The target is a MaoC-like domain-containing protein from Alphaproteobacteria, and the binder is a 72-residue minibinder.

Target sequence: MNAVTADRRHFEDLVVGETINLGSTLVTKEMIISFAREFDPFPFHLDEAAAKRSLLGGLASSGWQTAALTLRLLGDSFLSKIASAGGLGFSDLKWKKPVMKGDTIWATATIAELRRSRHHPNWGIVSIDLDVKNQNGQPVMSMRLANLVETRSPEDGMQAQPEQPYDVEQGGAA

Starting binder sequence: SDEKKREKALKDMKNIAEILKKVKKKKKKNGGDDEDLDEAIKKLLKAIFDLAKKYGLDEEANKLMAEVAKSN

Modelled complex:
């Protein structure tokens, strides 16, 4: 079977301003504690009694867990459906509101910028704004993420400079 | 027709948002720690956004969620 890249959206198929509903996930106590034990072991992420006494007033997810859950939603809903060739980084990550035990988060992606790679005529770069809200419609996180996407056709007549791995990986800044 | 389906979807989303408001209020009244109500809220949100995605109603879903936020 052909690699089926024909089934996926390529760089030329993407449109600035397009908004994608990424879906949602429930953030449970067990998820919060499991992530915190591994990666972010502050008392207000681990111990519900301590968290209730804290300024948060209850058990809260690590902000990094919120980012990881959002990446999963982005991957499942968008990146797996385009000719993605890997992430280039992110910028402007902001944790706007704590995500508490029992919250459901939901996310949208907006295509903010599209540009062809300076050094790879077969690649484009998509910049994506991610906006995450809780079940009350309150913003909890935002960031801009950059990803490589394969083109269907290299630009005719263009000569790329020799590939320099650093230049390719700097497409998204941050 | 597609327009009639879209209108029905919007009506359904409004009804689901009203249920969501009631479930959130019940969760708050229960002291905010109710796993069954958490799952219900997740399912109600999923239903609103699935309809919005299917019928191109994302702006309307955002307005409904702002209304839900005010009920809190």
């Amino acid at each position: 079977m052909n690699a089926v890249t024909a089934d996926r959206r390529h760089f030329e198929d993407l449109v600035v301003g397009e908004t994608i509903n990424l879906g949602s996930t429930l953030v449970t106590k067990e998820m919060i504690i499991s992530f915190a034990r591994e990666f972010d072991p502050f008392p207000f992420h681990l111990d519900e009694a301590a968290a209730k006494r804290s300024l948060l007033g209850g058990l809260a997810s690590s902000g990094w867990q919120t980012a990881a859950l959002t990446l999963r939603l982005l991957g499942d809903s968008f990146l797996s459906k385009i000719a993605s060739a890997g992430g280039l980084g992110f910028s402007d990550l902001k944790w706007k509101k704590p995500v508490m035990k029992g919250d459901t988060i939901w996310a949208t992606a907006t295509i903010a910028e599209l540009r062809r790679s300076r050094h790879h005529p077969n690649w484009g770069i998509v910049s994506i704004d991610l906006d995450v809200k809780n079940q009350n419609g309150q913003p909890v996180m935002s960031m801009r993420l950059a990803n490589l996407v394969e083109t269907r056709s290299p630009e005719d007549g263009m000569q790329a400079q020799p590939e320099q791995p650093y230049d390719v990986e700097q497409g998204g800044a941050a | 027709s597609d327009e009639k389906k879209r209108e029905k979807a919007l009506k359904d989303m409004k009804n689901i948002a009203e249920i969501l408001k009631k479930v959130k209020k019940k969760k708050k009244k229960n002291g905010g720690d109710d796993e069954d109500l958490d799952e219900a809220i997740k399912k109600l949100l999923k239903a609103i956004f699935d309809l919005a995605k299917k019928y191109g109603l994302d702006e309307e879903a955002n307005k409904l969620m702002a209304e839900v936020a005010k009920s809190n």

Structures and outcomes alike are computed, not measured: each change in binding reflects how a structure prediction model rates that variant's interface.

## Variant 1: K27E + D33L + E35L

The first variant changes three binder residues. K27, on helix 1, makes slight contact with the target's G102. D33, in the loop before helix 2, forms a salt bridge with the target's K101 but also sits near the target's E48, a like charge. E35, at the start of helix 2, lies near another acid, the target's E30.

Predicted affinity falls sharply, and the starting design stays the current lead. The model no longer places the binder with confidence, so there are no new contacts to read. One likely factor is that leucine at 33 cannot replace the charge that pairs with K101, though the three changes cannot be separated.

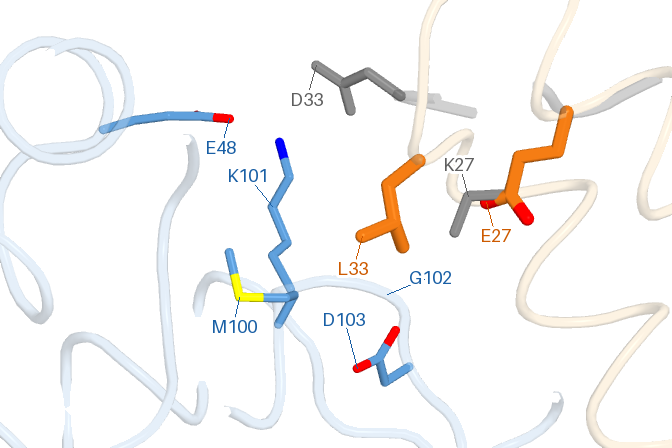
Close-up of D33L and K27E laid onto the earlier design's pose, with the old side chains gray, the new ones orange, and the target's E48, M100, K101, G102 and D103 blue. Only one of the repeated predictions is pictured each time, with dashes for its possible hydrogen bonds; the discussion ignores those that don't recur across predictions.

## Variant 2: F49Y + K53S

Both changes fall on helix 2. In the current lead, F49 rests against the target's W106, and its backbone hydrogen-bonds to the target's N21. K53 sits near the target's K81, where two positive charges face each other.

The calculation strongly disfavors this pair, and the lead is unchanged. Again the binder has no reliable placement. Tyrosine adds a polar hydroxyl to a ring that was resting on tryptophan, which may be unwelcome there. K53S removes a like-charge clash, yet it could still share the blame.

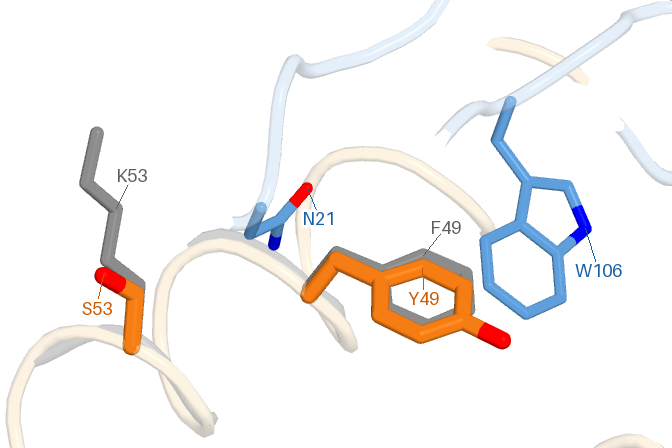
Close-up of F49Y and K53S laid onto the earlier design's pose, with the target's N21 and W106.

## Variant 3: I41T + N62Y

I41, on helix 2, lies against the target's Q135. N62, on helix 3, just reaches the target's W106. The first change makes a greasy side chain smaller and more polar; the second puts a large aromatic ring in place of a small amide.

The modelled interface deteriorates badly, and the lead stands. With no trustworthy pose, the contacts cannot say which change matters more. A plausible inference is that threonine offers less nonpolar surface than isoleucine at 41.

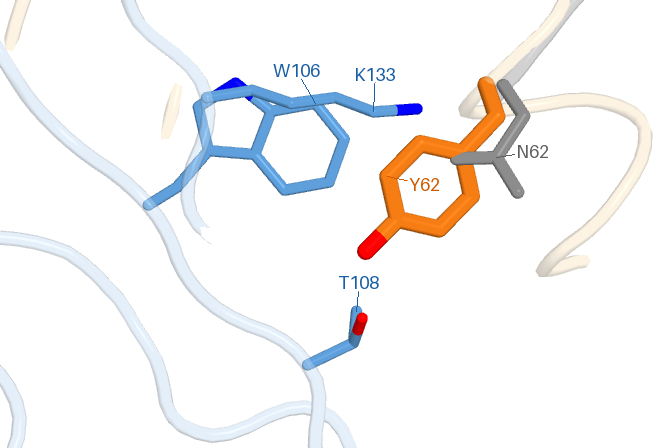
Close-up of N62Y laid onto the earlier design's pose, with the target's W106, T108 and K133.

## Variant 4: K24W + K27R + N72S

K24, on helix 1, hydrogen-bonds to the target's N136. K27 has its light contact with G102, and N72, at the binder's C-terminal end, has no steady contact with the target.

Predicted affinity drops by a large margin, so nothing is carried forward. The binder's position is uncertain once more. K27R keeps the positive charge and N72S alters a residue without a steady contact, so the bulk of tryptophan at 24 is a reasonable suspect, but only a suspect.

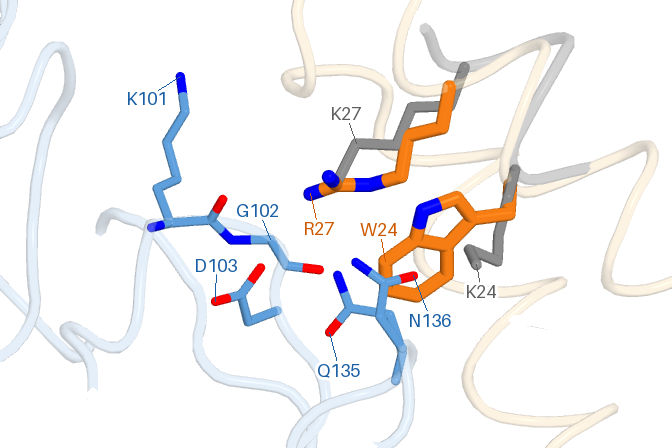
Close-up of K24W and K27R laid onto the earlier design's pose, with the target's K101, G102, D103, Q135 and N136.

## Variant 5: E39M + K53R + N72Q

E39, on helix 2, grazes the target's L26. K53 is again the lysine near K81, and N72 is the terminal residue without a steady contact.

The score is essentially flat, and the current lead is kept. This time the pose is readable. M39 grazes L26 just as E39 did, and Q72 reaches N136 lightly. R53 gains a side-chain hydrogen bond to the backbone of the target's N21 but remains near K81, so the new bond may be offset by the surviving like-charge contact.

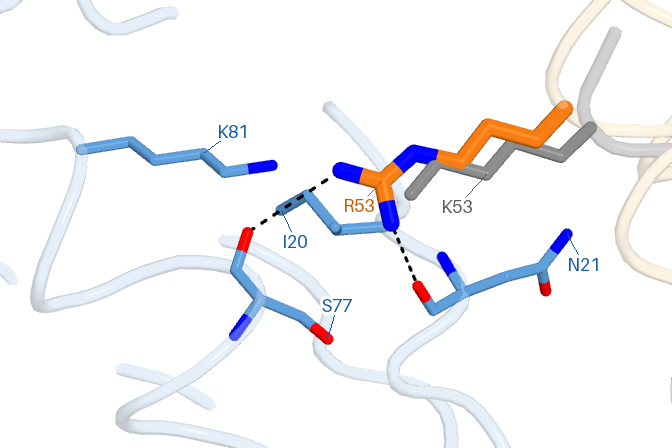
Close-up of K53R, with the target's I20, N21, S77 and K81.

## Variant 6: K24R + K46N + M65W

K24 supplies the hydrogen bond to N136. K46, on helix 2, is only marginally in contact with the target's S24. M65, on helix 3, lies against Q135.

Binding is predicted to weaken, and the lead does not change. No dependable pose emerges, so the cause stays open. K24R preserves charge, while M65W swaps a flexible side chain for a much larger, rigid one; that size difference is one possible explanation.

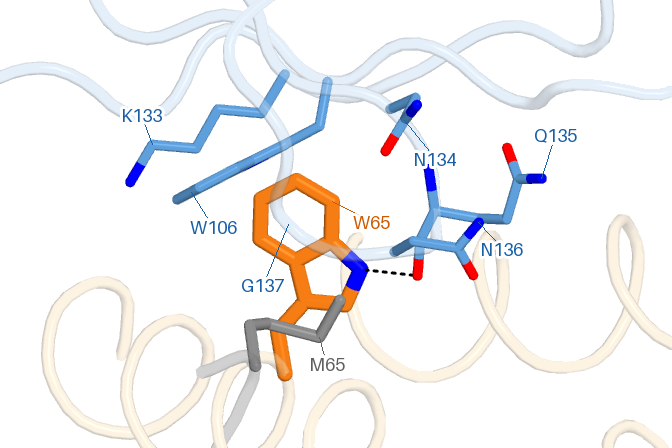
Close-up of M65W, with the target's W106, K133, N134, Q135, N136 and G137.

## Variant 7: K24L + V68L

K24 still holds its hydrogen bond to N136. V68, on helix 3, brushes Q135. Both positions become leucine.

Predicted affinity rises, and this variant becomes the current lead. L24 gives up the hydrogen bond and settles against Q135, while L68 lightly touches both Q135 and N136. Elsewhere, K27 hydrogen-bonds to the backbone of G102, F49 contacts N21, and A69 meets the target's G137. Leucine at 24 may do well because it can rest its nonpolar surface on the neutral Q135 side chain, but the two changes arrived together.

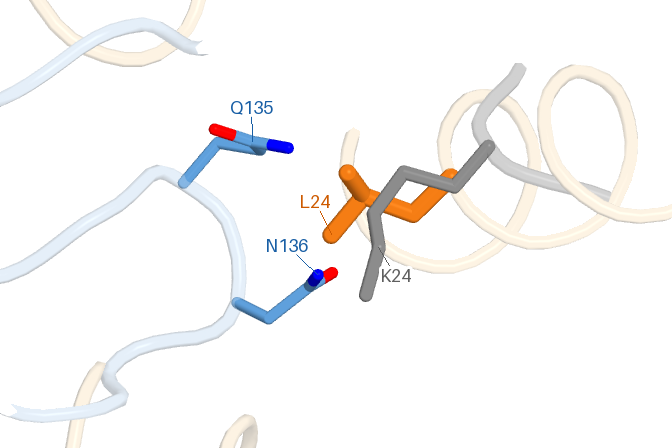
Close-up of K24L, with the target's Q135 and N136.

## Variant 8: K42H

This is a single change on helix 2. K42 lies along the target's L26.

The calculation favors histidine, and H42 enters the current lead. The new side chain contacts T25 as well as L26, though K27 loses its hydrogen bond to the G102 backbone. Because nothing else was changed, the predicted gain belongs to K42H. Histidine's ring, usually less charged than lysine, is probably a better partner for a nonpolar leucine.

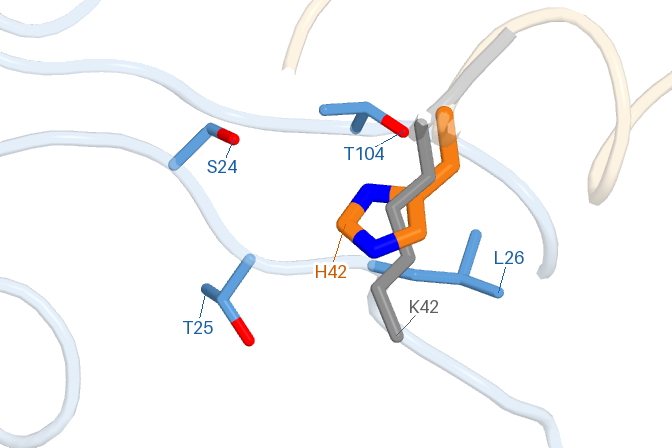
Close-up of K42H, with the target's S24, T25, L26 and T104.

## Variant 9: L68V

Position 68 returns to its starting residue. L68 lightly touches Q135 and N136.

There is no meaningful shift in predicted affinity, and the lead keeps L68. V68 still reaches Q135 but not N136, and D58, on helix 3, loses its hydrogen bond and packing contact with N21. The one-carbon difference appears to matter little at such a lightly used position, which hints that V68L was not the main source of the earlier gain.

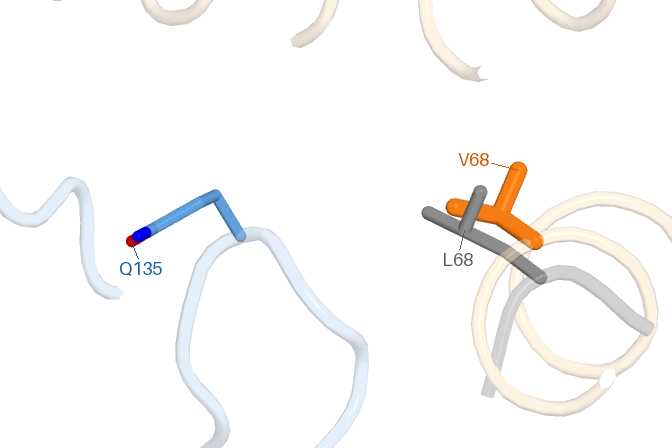
Close-up of L68V, with the target's Q135.

## Variant 10: D38H + L45V + D58Y

D38, on helix 2, sits against G102. L45, on the same helix, fits against the target's T104 and Q135. D58 hydrogen-bonds to N21 and also packs there.

Predicted affinity falls steeply, and the lead is retained. Yet H38, V45 and Y58 all keep packing contacts with the same target residues. K27 even gains a salt bridge with the target's D103, L24 reaches N136, and A69 forms a backbone-to-backbone hydrogen bond with N136. The visible losses are the hydrogen bonds to N21 from D58 and from F49's backbone. Variant 9 also lost D58's bond without penalty, so the contacts do not explain so large a fall.

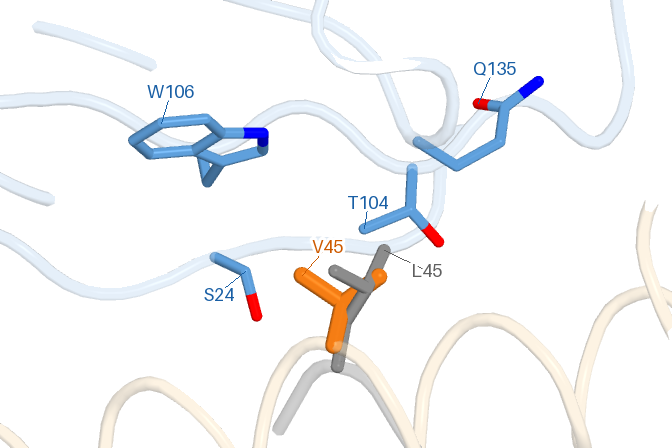
Close-up of L45V, with the target's S24, T104, W106 and Q135.

## Variant 11: M65H

Here M65 changes alone. In the current lead it rests on W106.

The modelled interface deteriorates, and methionine stays. This happens even though H65 contacts W106, K133 and G137 and hydrogen-bonds to the backbone of the target's N134. A69 also gains a backbone-to-backbone bond with N136, while F49's backbone loses its bond to N21. The contact list alone would not predict this result; perhaps the more polar histidine is a poorer match for W106 than methionine.

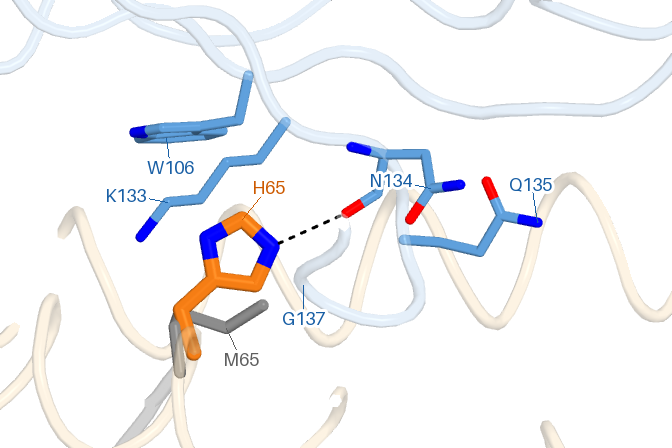
Close-up of M65H, with the target's W106, K133, N134, Q135 and G137.

## Variant 12: L45A + A52V

L45 fits against T104 and Q135. A52, further along helix 2, skims N21.

Predicted affinity decreases, and both original residues remain. A45 now meets W106 instead of T104 and Q135, V52 still only skims N21, F49 picks up the target's G23, and D58 no longer packs against N21. Alanine's small side chain probably fills less of the space that leucine occupied, although A52V may contribute.

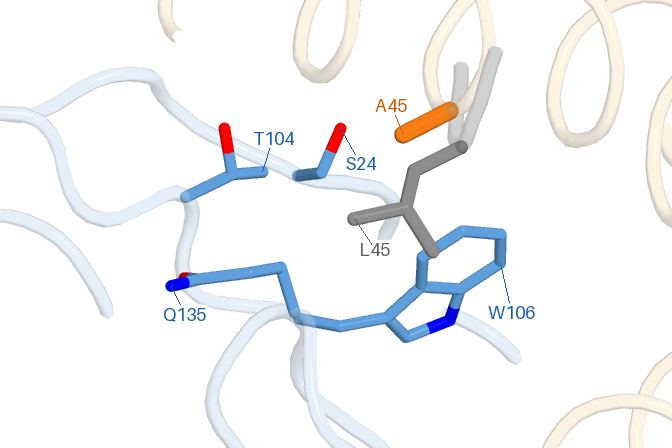
Close-up of L45A, with the target's S24, T104, W106 and Q135.

## Variant 13: K27R + N72Q

K27 makes light contact with G102 and Q135, and N72 does the same with N136. Both changes have appeared before, in other combinations.

The pair is favored by the calculation and becomes the current lead. R27 hydrogen-bonds to the backbone of G102 and forms a salt bridge with D103. Q72 touches N136 no more than N72 did, and D33 gains a salt bridge with the target's K52. Arginine's positive charge beside an acid is the likeliest benefit, but the test does not isolate it.

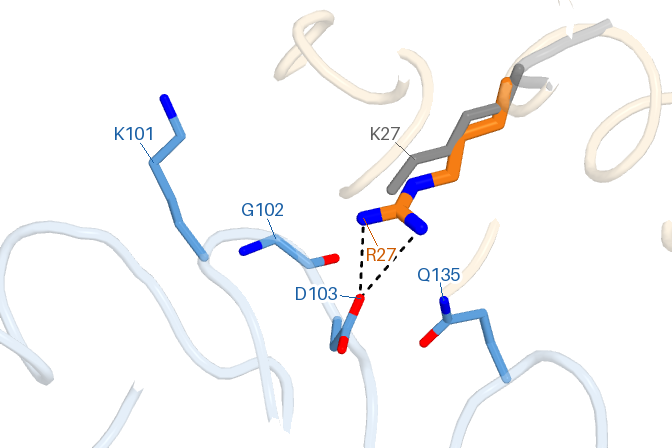
Close-up of K27R, with the target's K101, G102, D103 and Q135.

## Variant 14: I19K + A52T + L68V

I19, on helix 1, has no steady contact with the target. A52 skims N21, and L68 now packs against N136.

Predicted affinity increases, and all three changes are carried forward. T52 packs against N21, whereas K19 and V68 have no steady target contact. F49 reaches G23 and S24, and K53 hydrogen-bonds to the backbone of the target's L22. In exchange, D33's bridge to K52, H42's contact with T25 and F49's backbone bond to N21 disappear. Threonine's extra size may help at 52, but the changes cannot be ranked.

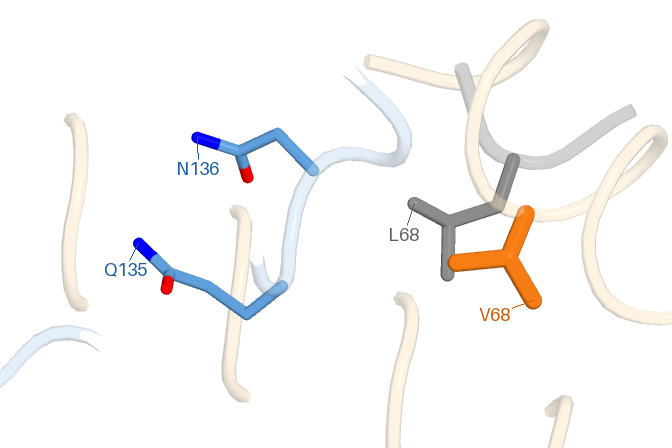
Close-up of L68V, with the target's Q135 and N136.

## Variant 15: E39L

The acid that grazes L26 becomes leucine.

Nothing much moves in the prediction, and E39 stays. L39 touches L26 as lightly as before. A nonpolar side chain near a leucine sounds promising, but so slight a contact probably gives it little to work with.

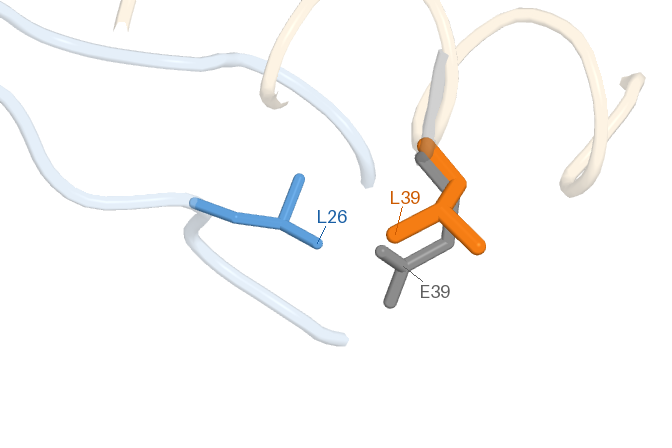
Close-up of E39L, with the target's L26.

## Variant 16: R27N + D38T

R27 holds the salt bridge with D103, and D38 packs against G102.

The prediction turns against this pair, and the current lead survives. N27 has no steady contact with the target, T38 still packs against G102, A69 meets G137, and D33 loses its salt bridge with K101. Asparagine is uncharged and cannot replace the bridge to D103, a likely part of the cost.

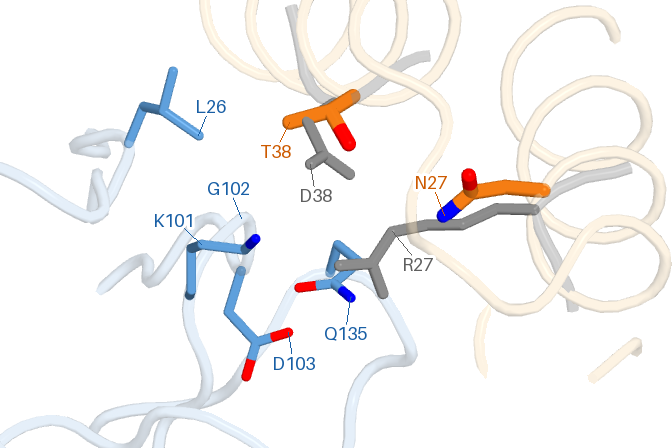
Close-up of D38T and R27N, with the target's L26, K101, G102, D103 and Q135.

## The overall best

The best design is variant 14, predicted to bind far better than the start. It carries I19K + K24L + K27R + K42H + A52T + N72Q, with valine back at 68.

Final binder sequence: SDEKKREKALKDMKNIAEKLKKVLKKRKKNGGDDEDLDEAIHKLLKAIFDLTKKYGLDEEANKLMAEVAKSQ

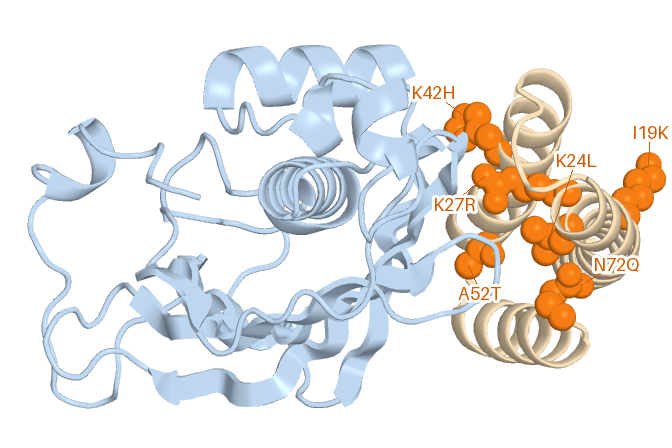
The whole final complex, with the target pale blue, the binder pale orange, and the side chains that differ from the start shown as orange spheres.

## What this target wants from a binder

The predictions favor a binder whose helix 2 lays a mostly nonpolar face on the target, with charged residues placed where they meet an opposite charge. F49 against G23, S24 and W106, L45 against T104 and Q135, and I41 against Q135 form much of that face. Smaller or more polar replacements there all scored worse, though always alongside other changes. M65, next to W106, has firmer support: histidine alone lowered the prediction.

Around this face, a modest nonpolar side chain is favored at 24, where leucine lies on Q135. Histidine at 42, beside L26, is the clearest single gain. At 52, threonine against N21 looks useful but is unproven on its own.

Charge should match its neighbor. At 27, arginine can pair with D103, while glutamate and asparagine both appeared in losing combinations. At 33, aspartate can pair with K101 despite the nearby E48. A basic residue at 53 can hydrogen-bond to the target's backbone, and arginine there was tolerated. Aspartate is the safer choice at 38 and 58, though the contacts do not show why.

Positions 39 and 68 seem forgiving, so they offer little to gain. What to avoid is bulky tryptophan at 24 or 65, polar substitutions on the nonpolar face, and judging a change by its number of contacts: M65H gained several and was still predicted to bind less well.